# Substitutions in a minibinder directed at a DUF6883 domain-containing protein

The target is a DUF6883 domain-containing protein from Sphingosinicellaceae.

Target sequence: MVPDAKVRDYLLNPDNLQNGGKAGLFASFGFAAAEWSVLAAALSRHVIDNEVVAETISAHGTKYVVRCNLMSPDGRNPCMTSVWIVDVGGSIYRLVTAF

Starting binder sequence: SRFVDEMFKKAEEFRKEAIRKFENSGVTDPEQKEILEPHFKMVLKSVDDFEKLIRKLEELLKNPEKKEEIEQIIKDIEDFAEILELMVKYALLN

All structures and binding effects described here are computed, and none is measured.

## Trial 1. Ala81Phe

On this prediction, Ala81Phe would leave binding about the same as in the starting design, which remains the baseline. Neither residue at this position in binder helix 3 keeps hold of the target, so the added aromatic bulk apparently finds no partner.

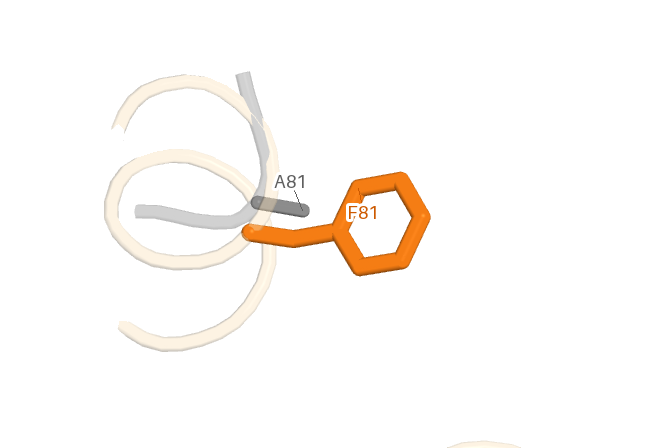
Ala81Phe, with no target residue near enough to draw; close-ups show old side chains in gray, new ones in orange and target residues in blue. Throughout, dashed lines are the polar contacts of just the one model drawn; the text counts only contacts that most of the models share.

## Trial 2. Met87Glu

Met87Glu counts as a predicted gain and becomes the baseline. Like methionine, the helix 3 glutamate rests against target Phe99, but it adds a salt bridge to target Lys22. This charge pairing plausibly explains the gain, although contacts also shift nearby: binder Pro38 meets target Phe29, and binder Met42 leaves Lys22.

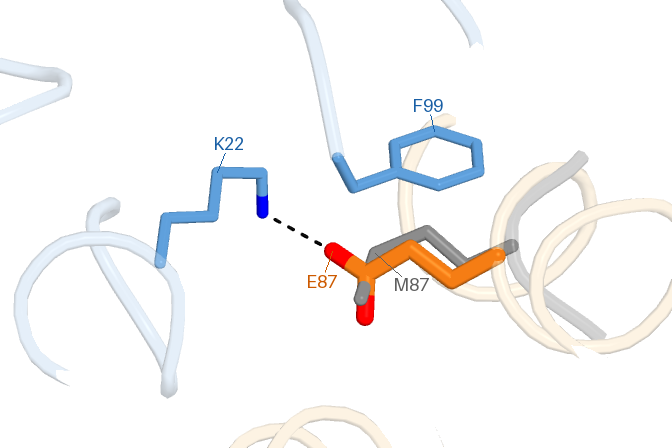
Met87Glu with target Lys22 and Phe99.

## Trial 3. His39Tyr/Ile83Trp/Tyr90Gln

When evaluated, His39Tyr/Ile83Trp/Tyr90Gln greatly hurts predicted binding and is discarded. In helix 2, binder Tyr39 adds contact with target Met80 and a hydrogen bond to the Cys79 backbone. In helix 3, Trp83 spreads from target Thr97 onto Val83 and Val96, while Gln90 gives up target Val65 and Thr81.

Elsewhere, binder Ile35 loses target Phe29 and Pro78, and binder Leu86 loses target Val83. The larger rings may disturb the fit, but no single substitution can be blamed.

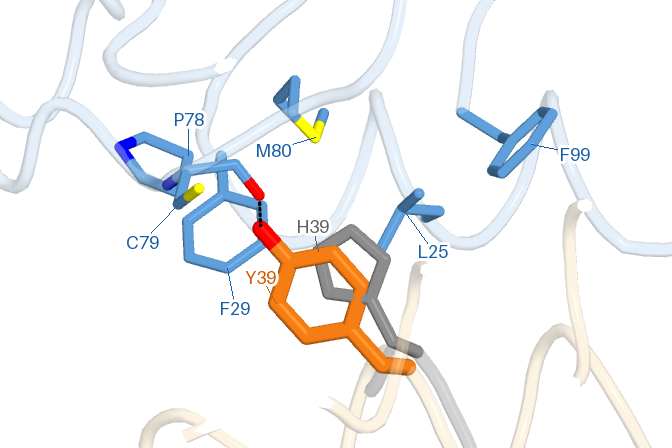
His39Tyr with target Leu25, Phe29, Pro78, Cys79, Met80 and Phe99.

## Trial 4. Ile83Tyr

The prediction for Ile83Tyr is essentially unchanged binding, so the baseline stands. The binder side chain trades target Thr97 for neighbouring Val96. This strand surface seems to accommodate a ring without rewarding it.

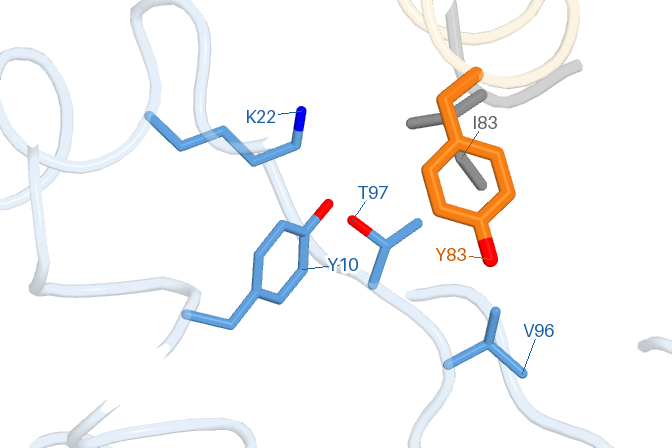
Ile83Tyr with target Tyr10, Lys22, Val96 and Thr97.

## Trial 5. Ile35Tyr

Ile35Tyr ranks as a loss for predicted binding and is dropped. In binder helix 2, isoleucine touches both Phe29 on a target helix and Pro78 on a target loop. Tyrosine keeps Pro78 and hydrogen-bonds to the target Cys79 backbone, but loses Phe29. The polar bond may be poor compensation for that hydrophobic contact.

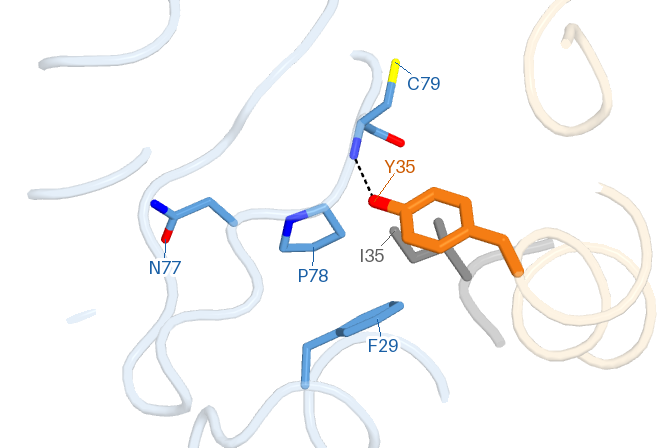
Ile35Tyr with target Phe29, Asn77, Pro78 and Cys79.

## Trial 6. Ile83Leu

Evaluation of Ile83Leu gives weaker predicted binding, and isoleucine is retained. Both isomers lie against target Thr97, so the contacts do not explain the decline. Since tyrosine is tolerated here, a strict need for isoleucine's branching is unlikely.

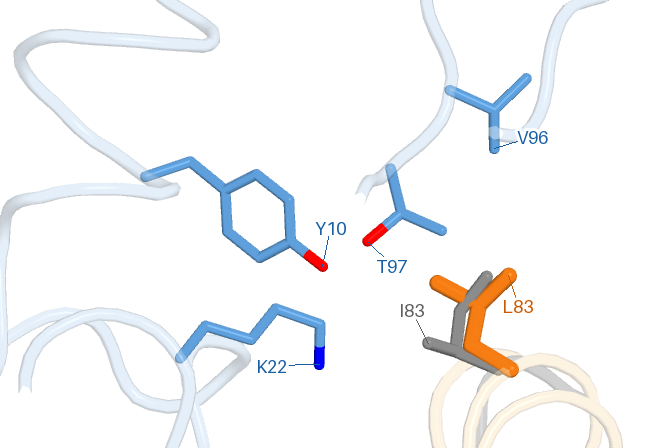
Ile83Leu with target Tyr10, Lys22, Val96 and Thr97.

## Trial 7. Asp76Gln

As modelled, Asp76Gln would make little difference to binding and is not adopted. The helix 3 aspartate only grazes Gln18 in a target loop, whereas glutamine settles against it and hydrogen-bonds to it through the binder backbone. Binder Ser46 also shifts its bonding from target Gly21 to Gly20. These polar contacts may merely replace bonds to water.

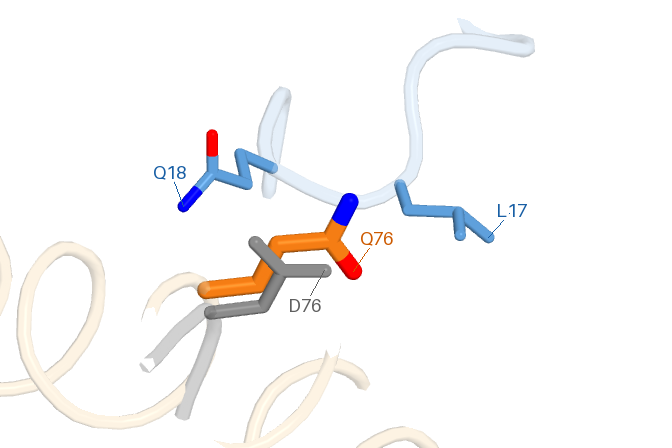
Asp76Gln with target Leu17 and Gln18.

## Trial 8. Asp76Gly/Leu86Trp/Glu87Ile

Asp76Gly/Leu86Trp/Glu87Ile is best called neutral for predicted binding, leaving the baseline in place. Binder Gly76 forms a backbone hydrogen bond to target Gln18. In helix 3, Trp86 keeps leucine's contacts with target Val83 and Phe99 and extends to Lys63, Val96 and Thr97. Binder Ile87 retains Phe99 but cannot form the salt bridge to target Lys22. Broader coverage may offset the lost charge pair, though these effects are not separated.

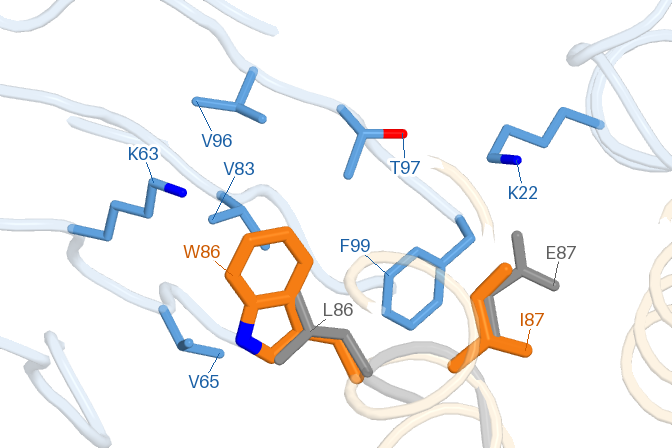
Leu86Trp and Glu87Ile with target Lys22, Lys63, Val65, Val83, Val96, Thr97 and Phe99.

## Trial 9. Pro38Leu/Lys45Glu/Leu84Val

On evaluation, Pro38Leu/Lys45Glu/Leu84Val helps predicted binding, and all three join Glu87 in the new baseline. In helix 2, Leu38 covers target Ser28 as well as Phe29, which proline already touches. Binder Glu45 lies against target Gly21 as lysine does, and position 84 in helix 3 stays out of lasting contact. Binder Met42 regains target Lys22, and binder Ser46 bonds to target Gly20 instead of Gly21.

Replacing proline could steady the helix while enlarging its hydrophobic face, and glutamate may suit the vicinity of target Lys22. The credit nevertheless belongs to the set.

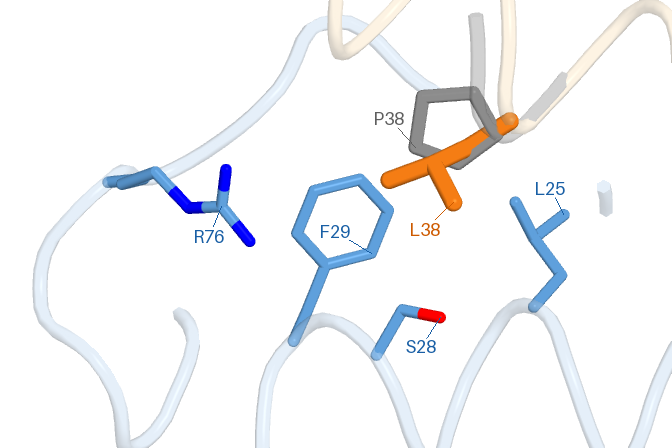
Pro38Leu with target Leu25, Ser28, Phe29 and Arg76.

## Trial 10. Ile35Tyr

Against the new baseline, Ile35Tyr would leave predicted binding about the same and is not kept. Tyrosine now preserves target Phe29 and Pro78 and also reaches Arg76. The contrast with Trial 5 suggests that the Phe29 contact matters, and that the surrounding binder residues determine whether a ring can maintain it.

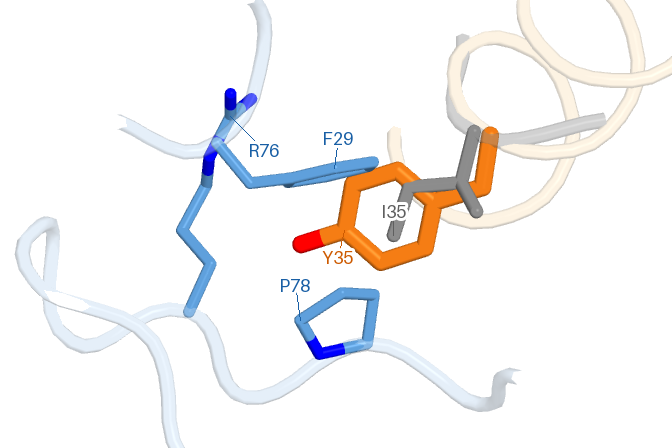
Ile35Tyr with target Phe29, Arg76 and Pro78.

## Trial 11. Glu31Arg

Glu31Arg rates as neutral for predicted binding, and the baseline holds. The helix 2 glutamate only brushes target Arg76, and arginine makes no persistent contact. The position is probably too peripheral for a charge reversal to matter.

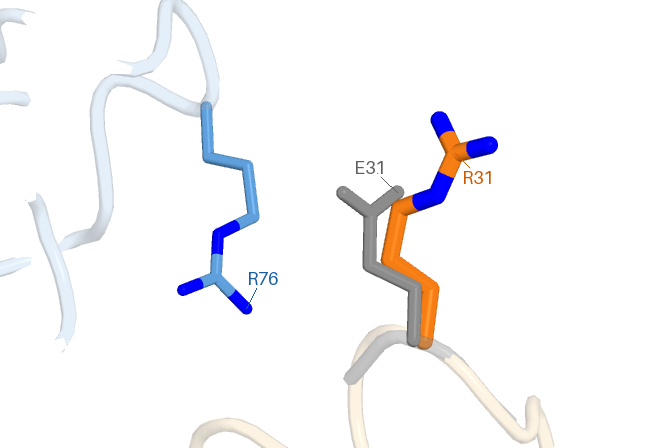
Glu31Arg with target Arg76.

## Trial 12. Phe3Leu/Asn24Glu/Phe80Met

Evaluated together, Phe3Leu/Asn24Glu/Phe80Met neither helps nor hurts predicted binding, and the set is left behind. Positions 3 and 24 in binder helix 1 engage the target neither before nor after. In helix 3, Met80 leans on target Gln18 as phenylalanine does, suggesting that this contact needs no aromatic ring.

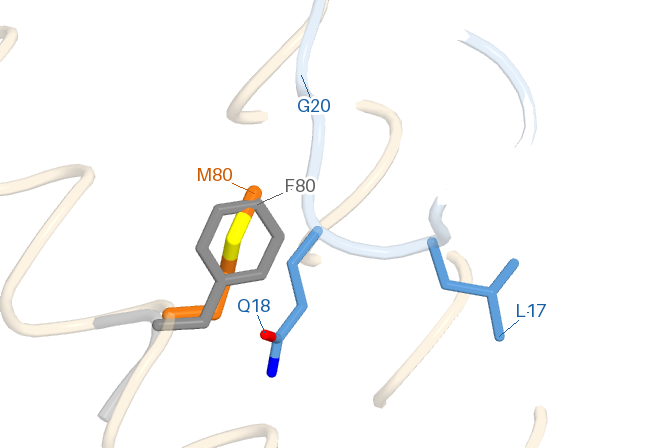
Phe80Met with target Leu17, Gln18 and Gly20.

## Trial 13. Met42Ile/Asp49Ser/Tyr90Leu

On this prediction, Met42Ile/Asp49Ser/Tyr90Leu would make binding much weaker, so it is discarded. In helix 2, Met42 spans target Gly21, Lys22, Leu25 and Phe99, whereas the shorter isoleucine misses Phe99. Binder Ser49 hydrogen-bonds to the backbone of target Leu17, replacing aspartate's bond to Gly20. Binder Leu90 keeps a backbone hydrogen bond to target Arg67 but loses tyrosine's packing against Val65, Arg67, Thr81 and Phe99.

Binder Ile35, Leu38 and Glu45 also lose contacts, although Leu53 gains target Leu17. Withdrawing from Phe99 on both helices may be costly, but the individual effects are unresolved.

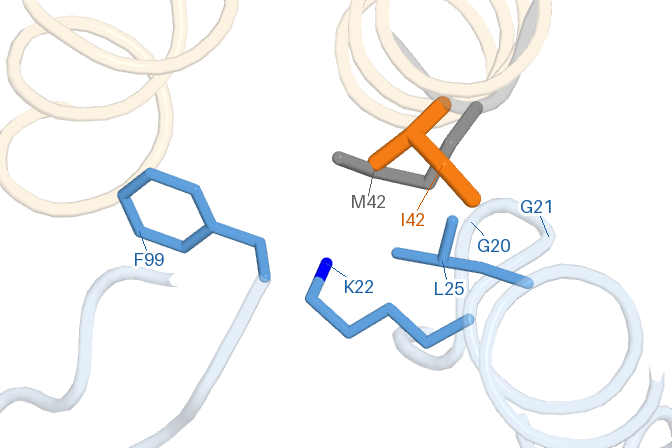
Met42Ile with target Gly20, Gly21, Lys22, Leu25 and Phe99.

## Trial 14. Leu38Gln/Met42Phe/Phe80His

Leu38Gln/Met42Phe/Phe80His amounts to a large predicted loss and is not carried forward. Binder Gln38 keeps target Phe29 but loses Ser28, Phe42 touches the same residues as methionine, and His80 adds a hydrogen bond to target Gln18. Binder His39 gains Phe29, while Ser46 loses a hydrogen bond to the target Gly20 backbone.

These modest changes do not readily explain so large a decline. A rigid ring at 42 may fit poorly, or polar glutamine may suit Phe29 less well than leucine.

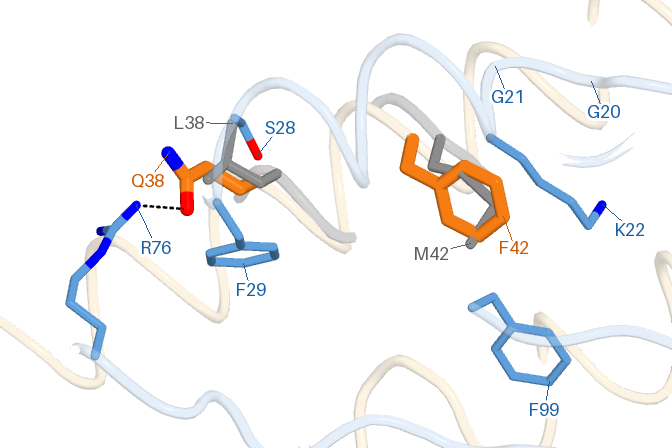
Met42Phe and Leu38Gln with target Gly20, Gly21, Lys22, Ser28, Phe29, Arg76 and Phe99.

## Trial 15. Tyr90Asn

Evaluation of Tyr90Asn shows little change in predicted binding, and tyrosine stays. Asparagine, near the end of binder helix 3, still touches target Thr81 and Phe99 but gives up Val65 and Arg67, including the backbone hydrogen bond. The ring thus appears dispensable, which cautions against blaming its removal alone for Trials 3 and 13.

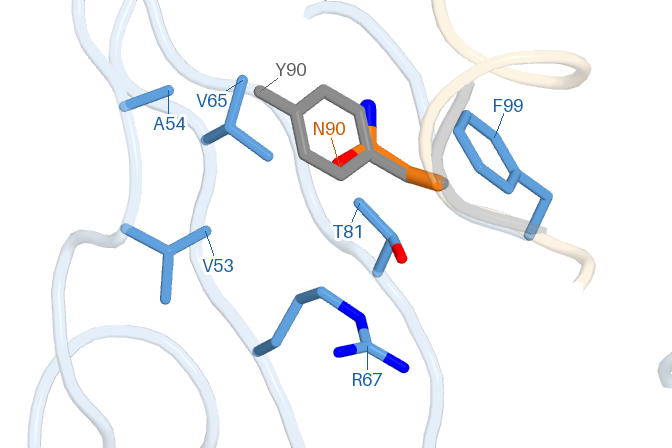
Tyr90Asn with target Val53, Ala54, Val65, Arg67, Thr81 and Phe99.

## Trial 16. Glu34Met

Glu34Met would leave binding about the same by this prediction and is not adopted. The helix 2 glutamate forms a salt bridge with target Arg76, which methionine only skims. This charge pair on a target loop seems to contribute little, perhaps because water competes for it.

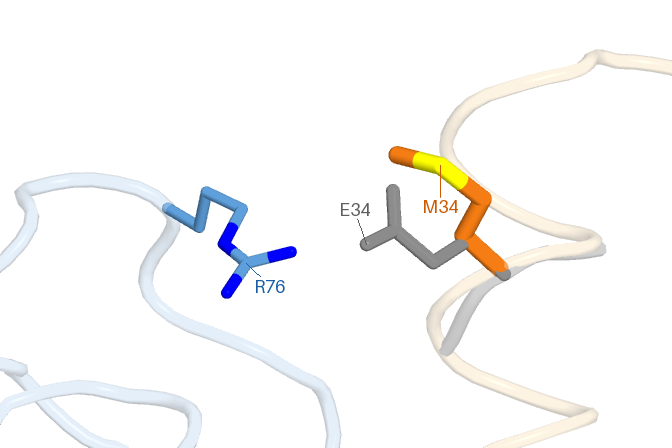
Glu34Met with target Arg76.

## The final design and what the predictions favor

The best design is the Trial 9 baseline, carrying Pro38Leu/Lys45Glu/Leu84Val/Met87Glu. Its predicted binding is far better than that of the starting design, and its interface is modelled with confidence.

Final binder sequence: SRFVDEMFKKAEEFRKEAIRKFENSGVTDPEQKEILELHFKMVLESVDDFEKLIRKLEELLKNPEKKEEIEQIIKDIEDFAEIVELEVKYALLN

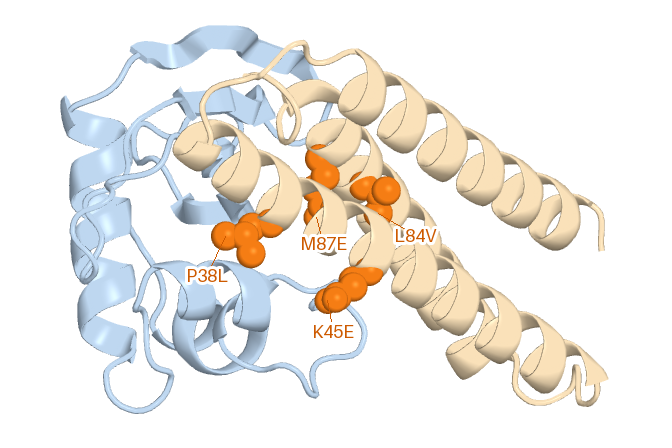
The final complex, with the target in pale blue, the binder in pale orange and side chains that differ from the start as orange spheres.

On binder helix 2, the predictions favor hydrophobic side chains, Ile35 and Leu38, against target Phe29, and flexible Met42 reaching between target Leu25 and Phe99. Binder His39 also meets Leu25, while polar Ser46 and Asp49 hydrogen-bond to the target backbone at Gly20. Support for Leu38, Glu45 and Val84 is joint.

On helix 3, they favor an acidic residue at 87, touching target Phe99 and pairing with Lys22; this is the only gain traced to a single substitution. Binder Ile83, Leu86 and Tyr90 cover the target's strands, although position 83 tolerates tyrosine and position 90 asparagine. Binder positions 31, 34, 76 and 81 are indifferent to the substitutions tried.

The predictions disfavor leucine at 83 and a residue at 35 that loses target Phe29. They also warrant caution over replacing Met42 or enlarging positions 39 and 83 together, though those large losses arise only in combinations. Added bulk or hydrogen bonds do not by themselves improve predicted binding, and appear least useful when they displace existing hydrophobic contacts.